# A nanobody against a TonB-dependent receptor plug domain-containing protein

A phenylalanine in a loop, followed directly by a tyrosine, is the landmark of the site considered here. The target is a TonB-dependent receptor plug domain-containing protein from Hymenobacter crusticola, possibly a single domain of it, and the binder is a 122-residue nanobody. However plausible, the structures and binding effects described are computed predictions, not measurements.

Target sequence: MAAAETEGSASLLRVTTVRGRILDEEGKPLIGATVLQKGSFYGVSTDAKGEYSLRVPANQPVTLQYGYGGYTDEEVHVKGGTTANMTLVPRQKEAKVKKHRWFIF

Starting nanobody: QVQLQESGGGLVQAGGSLRLSCAASGNISNILLMGWYRQAPGKEREFVAGIDRGGTTYYADSVKGRFTISRDNAKNTVYLQMNSLKPEDTAVYYCAVSLLLPTPGSGTIVYWGQGTQVTVSS

The two are predicted to dock like this:
């Protein structure tokens, strides 16, 4: 039987926070976009304003992965305690009669 | 609810190989990462290997070059090929699946399997 564990409070570890906002090319917030520390099983999604807050290990650089269905994934290297804003762009699609996002995750 | 079915553990002599598998079922449309952790007696659970939905693989330094993770997307099953096993690899291996909660602004949840024992004799 699988046990469930949520992204937790890291009260016993040295942690800090990376915050930011994820937007599309037109400056519109991307709601529910994912922010994951590379190689980590834990992450967060953006809220209704496209904002996120992710706890990461303190005093070391981390690599964040940003994702949104139908958009190109992005990676950045950041240090905790900073703001990391991101603009995501849609994946290029062939010019067919029916372009549709059901073609993606 | 996510169900994880683990298999492939056992007893092997040092230098040998084992292949672990983990099949995920249930409400699995938002899986972000699948992989394994392990826990030896008296030690903290540690990351071993993972594969994300884009196919990128991740390994702990202690297993890199010896272990290979792969995925069969049609079966939602992940495999860990463990070669050149050492007594230090003895542990309970837990399948883990990271799932994004559906509410915007929320975080991920990790589901754990029940574990499979891997014992490497010297």
């Amino acid at each position: 039987m699988a046990a469930a564990e949520t992204e937790g409070s890291a009260s016993l570890l040295r942690v800090t926070t990376v915050r930011g906002r994820i937007l599309d090319e037109e400056g519109k917030p991307l709601i529910g976009a994912t922010v994951l520390q590379k190689g980590s099983f834990y992450g967060v999604s953006t809220d209704a304003k496209g904002e996120y807050s992710l706890r990461v290990p303190a005093n070391q650089p981390v690599t964040l992965q940003y994702g949104y269905g139908g958009y190109t994934d992005e990676e950045v290297h950041v240090k905790g305690g900073t703001t990391a804003n991101m603009t995501l762009v849609p994946r290029q699609k062939e010019a067919k009669v029916k372009k549709h996002r059901w073609f993606i995750f | 609810q996510v169900q994880l079915q683990e298999s492939g553990g056992g007893l092997v002599q040092a230098g040998g190989s084992l292949r672990l598998s983990c099949a995920a079922s249930g409400n699995i449309s938002n899986i972000l990462l699948m992989g394994w952790y392990r826990q030896a007696p008296g030690k903290e659970r540690e990351f071993v290997a993972g594969i994300d939905r884009g196919g990128t693989t991740y390994y702990a330094d202690s297993v890199k070059g010896r272990f290979t993770i792969s995925r069969d997307n049609a079966k939602n099953t992940v495999y860990l090929q463990m070669n050149s096993l050492k007594p230090e690899d003895t542990a309970v291996y837990y399948c883990a699946v990271s799932l994004l909660l559906p509410t915007p602004g929320s975080g991920t949840i990790v589901y754990w399997g029940q574990g499979t024992q891997v014992t490497v004799s010297s």

Numbering is sequential along each chain and follows no antibody scheme. In the starting model, binder L33, Y37, F47, A96 and S98 surround that phenylalanine, target F41, while CDR3 runs beside the target's N-terminal strand. All mutations are in the binder, and each mutant is compared with the parent sequence, the best design so far.

## 1. S98V

When S98V is introduced into the parent sequence, predicted binding declines sharply. In CDR3, S98 rests against target F41 and hydrogen-bonds to its backbone. Valine has no hydroxyl and adds a branch, either of which may explain why the mutant cannot be placed reliably on the target.

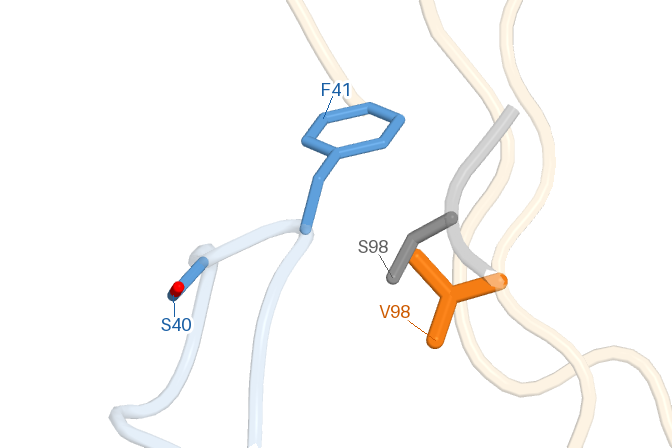
S98V beside target S40 and F41, with the old side chain in gray, the new one in orange and target residues in blue. Each close-up shows one of several predicted models, with close polar atoms joined by dashes; the discussion ignores those that don't recur across predictions.

## 2. S98F

Owing to S98F, the complex is predicted to weaken greatly, and again no dependable pose emerges. An aromatic ring might seem a natural partner for target F41, but it forfeits the serine's hydrogen bond and probably crowds an already occupied space.

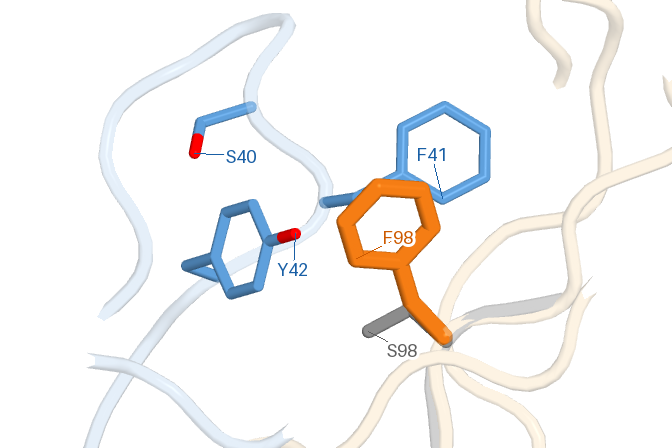
S98F laid onto the parent's pose, with target S40, F41 and Y42.

## 3. Y58F/G107R/I109Y

The Y58F/G107R/I109Y substitutions reduce predicted affinity. In the parent, Y58 of CDR2 touches target K38 and hydrogen-bonds to Q65, while in CDR3, G107 grazes target G43 and V44, and I109 lies along A4, E5 and T6. The mutant removes a hydroxyl and enlarges both CDR3 residues. Its pose is uncertain, and no single mutation can be blamed.

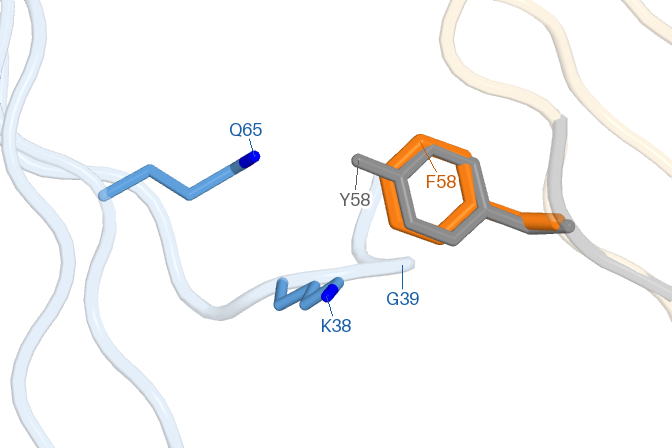
Y58F laid onto the parent's pose, with target K38, G39 and Q65.

## 4. I109P

With I109P in the parent sequence, modelled binding falls steeply, leaving no trustworthy pose. I109 follows the target strand from A4 to T6, between binder T108 and V110, which both pair with that strand through their backbones. Proline's constrained backbone plausibly distorts this extended segment.

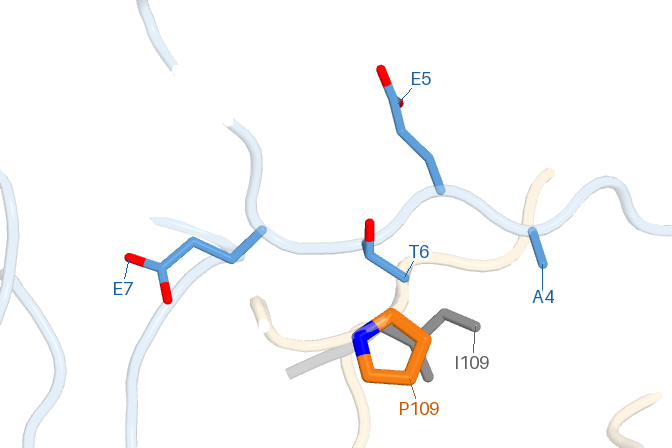
I109P laid onto the parent's pose, with target A4, E5, T6 and E7.

## 5. L33R/L100T/S106R

As a result of L33R/L100T/S106R, the complex is expected to weaken. L33 of CDR1 originally touches target F41, while in CDR3, L100 touches target S45 and S106 hydrogen-bonds to it. A charge beside the phenylalanine could be costly, but the mutant's placement is too uncertain to separate the effects. The starting design remains the parent.

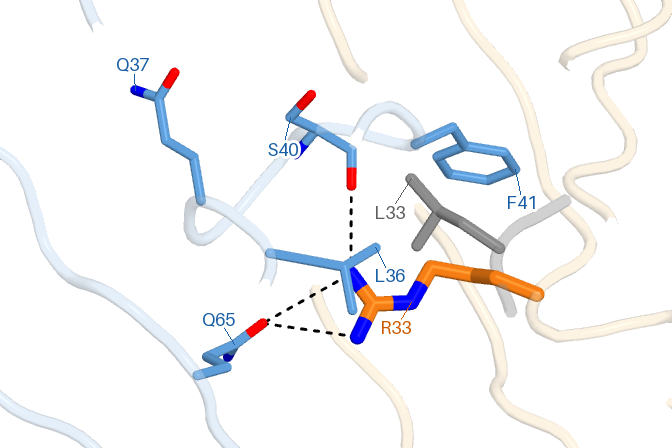
L33R with target L36, Q37, S40, F41 and Q65.

## 6. T108N

The T108N substitution enhances predicted affinity and is carried forward. T108 in CDR3 hydrogen-bonds to the backbones of target E7, F41 and G43. N108 keeps the links to E7 and F41, adds a further bond to E7, and leans on Y42 instead of G43. Its longer polar side chain may suit this junction of strand and loop better.

The whole pose also shifts. Binder L32 reaches target T34 and G43, and binder F47 reaches G39, whereas binder Y58, L100 and P104 leave target K38, S45 and I31, respectively. The benefit may therefore lie partly in the new seating.

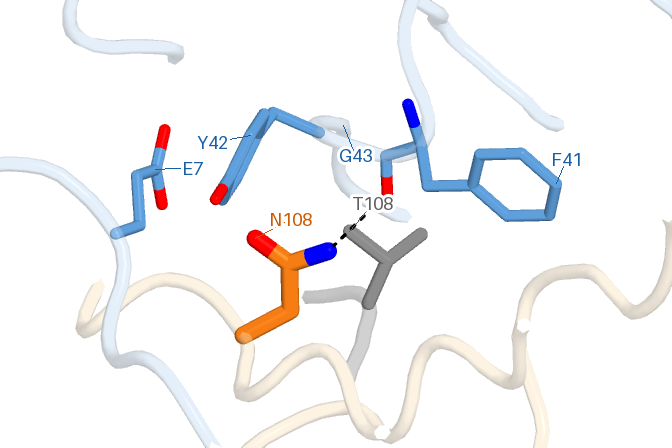
T108N with target E7, F41, Y42 and G43.

## 7. Y58H/G107T/N108T

When Y58H/G107T/N108T is introduced, predicted binding declines and the pose moves again. Y58, which now lies against target L36 and Q65, gives way to a histidine at K38 and G39. T107 only skims target G43 and V44, and the restored T108 bonds to F41 and G43 but not E7. The drift toward the starting arrangement is consistent with a role for N108 in setting the pose, although the other mutations may contribute.

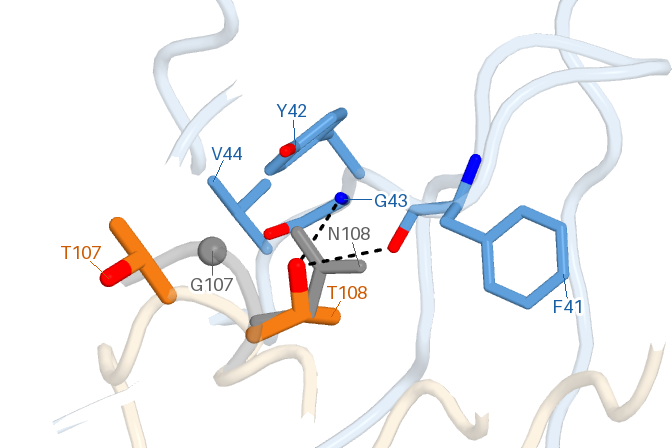
N108T and G107T with target F41, Y42, G43 and V44, the old binder laid onto the new pose.

## 8. I109F

Owing to I109F, the modelled complex weakens severely. Since the shift in pose, I109 makes only glancing contact with target A4, E5 and T6, so a larger residue might be expected to close the gap. In this parent, however, phenylalanine yields no reliable pose, and the contacts do not explain why.

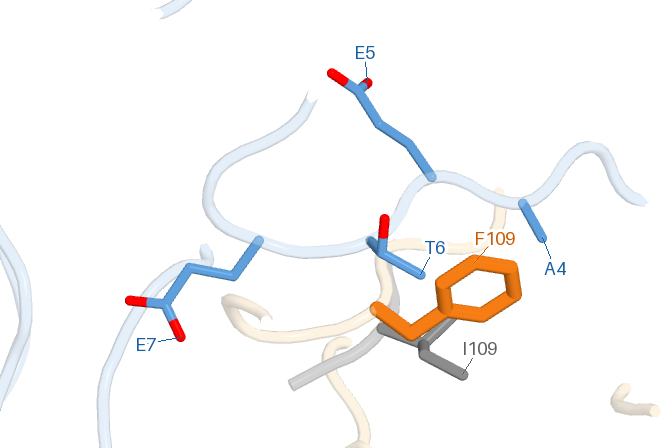
I109F laid onto the parent's pose, with target A4, E5, T6 and E7.

## 9. D52S/G54H/L100N

The D52S/G54H/L100N substitutions are roughly neutral with respect to predicted affinity. In CDR2, S52 loses the aspartate's hydrogen bond to target T34, while H54 reaches target Y68. In CDR3, N100 trades the leucine's contact with target V44 for a hydrogen bond to S45. Gains and losses may cancel, and the parent sequence is retained.

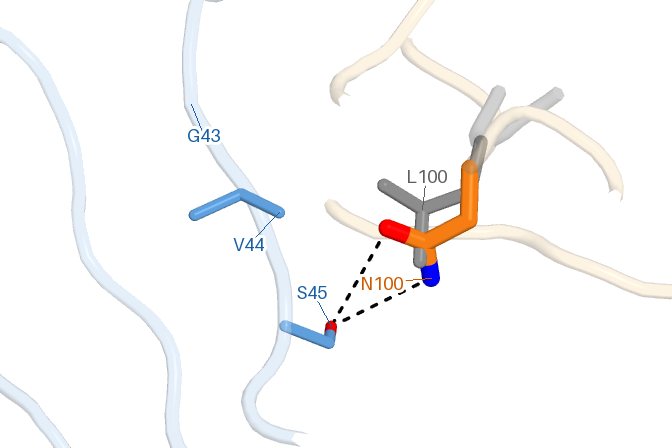
L100N with target G43, V44 and S45.

## 10. T56V/V110I

Once T56V/V110I enters the parent sequence, predicted binding improves, and both mutations are kept. In CDR2, V56 preserves the threonine's contact with target G67 and extends to Y68, a ring that plausibly welcomes a methyl in place of a hydroxyl. In CDR3, I110 retains the valine's backbone pairing with target E5 and its contacts with F41 and Y42. Binder Y37 and W112 also gain hydrogen bonds, to the F41 backbone and to E5, respectively. Neither mutation can be credited alone.

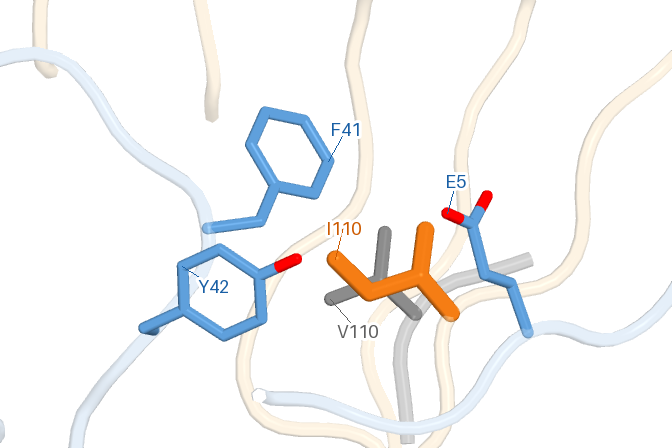
V110I with target E5, F41 and Y42.

## 11. G107R

Because of G107R, the complex is predicted to weaken drastically. G107 just brushes target E7, so arginine might seem to offer a salt bridge, yet the mutant has no credible pose. Arginine and threonine here have both appeared in poorer mutants, suggesting that CDR3 needs glycine's small size or backbone freedom.

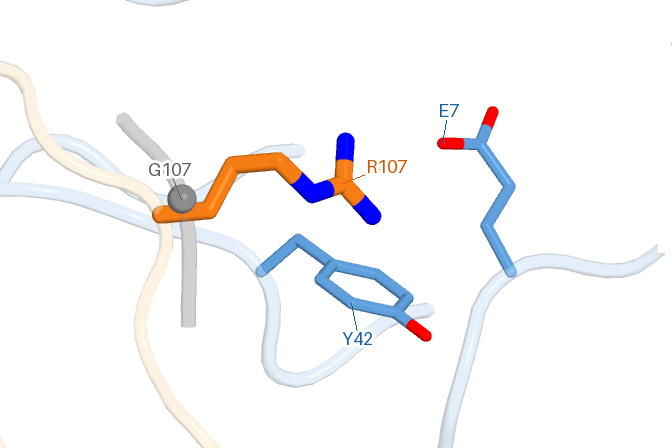
G107R with target E7 and Y42.

## 12. I31L/Y58F/I109F

The I31L/Y58F/I109F substitutions greatly enhance predicted affinity, and this mutant becomes the parent sequence. Position 31 in CDR1 has no persistent target contact before or after. F58 keeps the tyrosine's contacts with target L36 and Q65 and adds T34, while F109 settles along A4, E5 and T6, which isoleucine only skimmed. Binder L32 gains target V44 and binder I110 gains E7, though W112 loses its hydrogen bond to E5.

I109F alone was strongly unfavorable in an earlier parent, and Y58F belonged to a poorer mutant of the starting design. Their effects thus seem to depend on the surrounding sequence and pose.

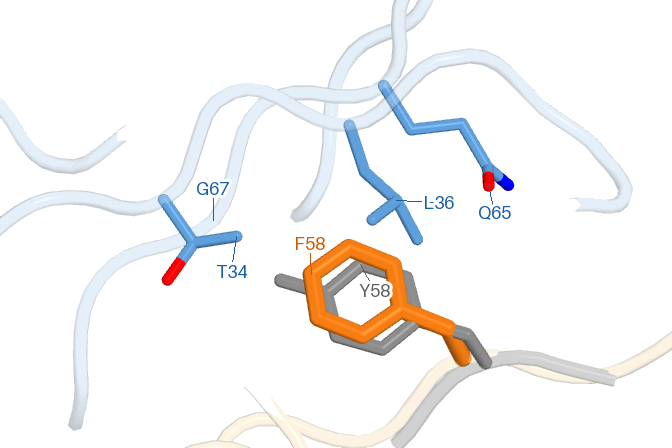
Y58F with target T34, L36, Q65 and G67.

## 13. F58Y

When F58Y is introduced, computed binding declines sharply. With its hydroxyl restored, the ring leaves target T34, L36 and Q65 for K38 and G39. The salt bridge from binder D61 to target K38 disappears, as do the contacts of binder F109 with E5 and I110 with E7. This reversal isolates the value of F58 in the present parent, where the patch around L36 appears to prefer a wholly nonpolar ring.

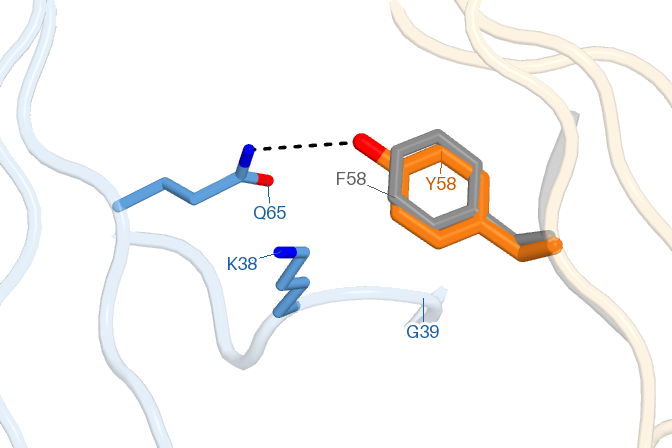
F58Y with target K38, G39 and Q65, the old binder laid onto the new pose.

## 14. S98F/I110R

Owing to S98F/I110R, the complex is expected to weaken greatly. F98 still touches target F41 but cannot make the serine's hydrogen bond. R110 keeps the backbone pairing with target E5 and the contact with F41, exchanging E7 for Y42. Binder N108 loses its backbone pairing with E7, and both L32 and L33 lose contacts. S98F was damaging alone, so the arginine's share is unknown.

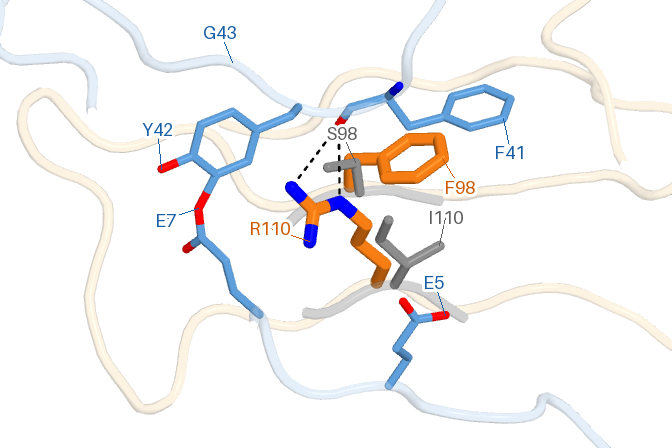
I110R and S98F with target E5, E7, F41, Y42 and G43.

## 15. G35L/V56F

The G35L/V56F substitutions strongly reduce predicted affinity. L35 in CDR1 hardly reaches target F41, like the glycine before it. F56 adds target Q65 and D73 to the valine's G67 and Y68, but binder L4, Y37 and F47 lose target A2, F41 and S40, respectively. Extra bulk at either position may displace the framework, outweighing the local gain.

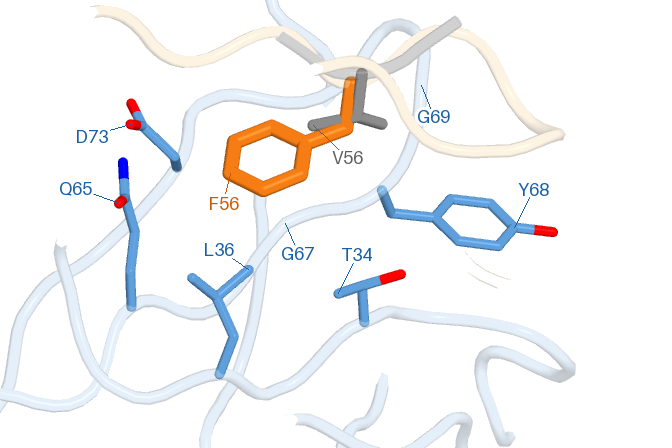
V56F with target T34, L36, Q65, G67, Y68, G69 and D73.

## 16. G54Y/S98G

With G54Y/S98G in the parent sequence, predicted binding declines. Y54 reaches target G32, where glycine had no lasting contact, but G98 loses the hydrogen bond to target F41 and scarcely touches it. Binder N108 also loses its backbone pairing with target E7, and F109 leaves A4 and E5. Although its effect is not isolated, glycine's showing, with those of valine and phenylalanine, suggests that position 98 needs the hydroxyl as well as small size.

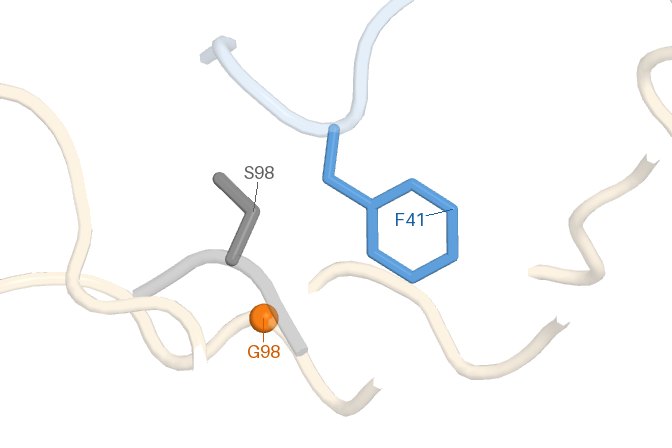
S98G with target F41.

## What the target wants from a binder

The best design is mutant 12, which carries I31L/T56V/Y58F/T108N/I109F/V110I. It has a confidently modelled interface and is predicted to bind far better than the starting nanobody.

Final sequence: QVQLQESGGGLVQAGGSLRLSCAASGNISNLLLMGWYRQAPGKEREFVAGIDRGGVTFYADSVKGRFTISRDNAKNTVYLQMNSLKPEDTAVYYCAVSLLLPTPGSGNFIYWGQGTQVTVSS

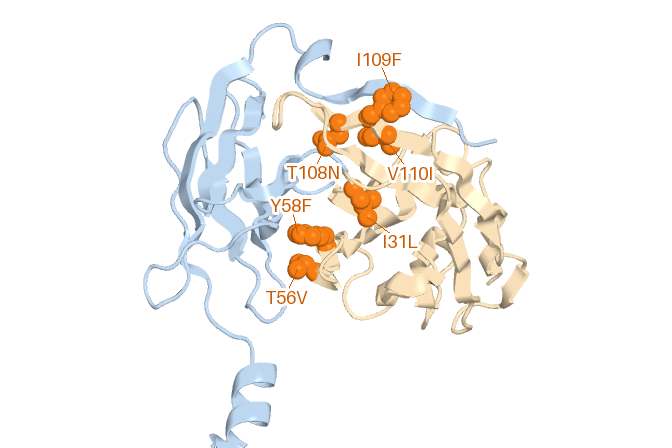
The final complex, with the target in pale blue, the binder in pale orange and side chains that differ from the start as orange spheres.

The predictions favor enclosing target F41 with binder L33, Y37, F47, A96 and I110, while a small, polar S98 bonds to its backbone. They also favor an extended segment in which binder N108, I110 and W112 pair with the backbones of target E7, E5 and A3. Asparagine is preferred to threonine at 108, and F109 covers target A4 to T6, though only in a suitable background.

In CDR2, the final pose favors phenylalanine at 58 against target T34, L36 and Q65, and accommodates a compact, nonpolar V56 against G67 and Y68. Framework R45 and D61 add modelled salt bridges to target E5 and K38.

The predictions argue against replacing S98 or G107, placing proline at 109, or restoring the hydroxyl at 58 in this pose. Arginine at 33 or 110 and added bulk at 35 or 56 are also suspect, though tested only in combination. A new local contact appears to be worth little if it disturbs the strand pairing or the enclosure of target F41.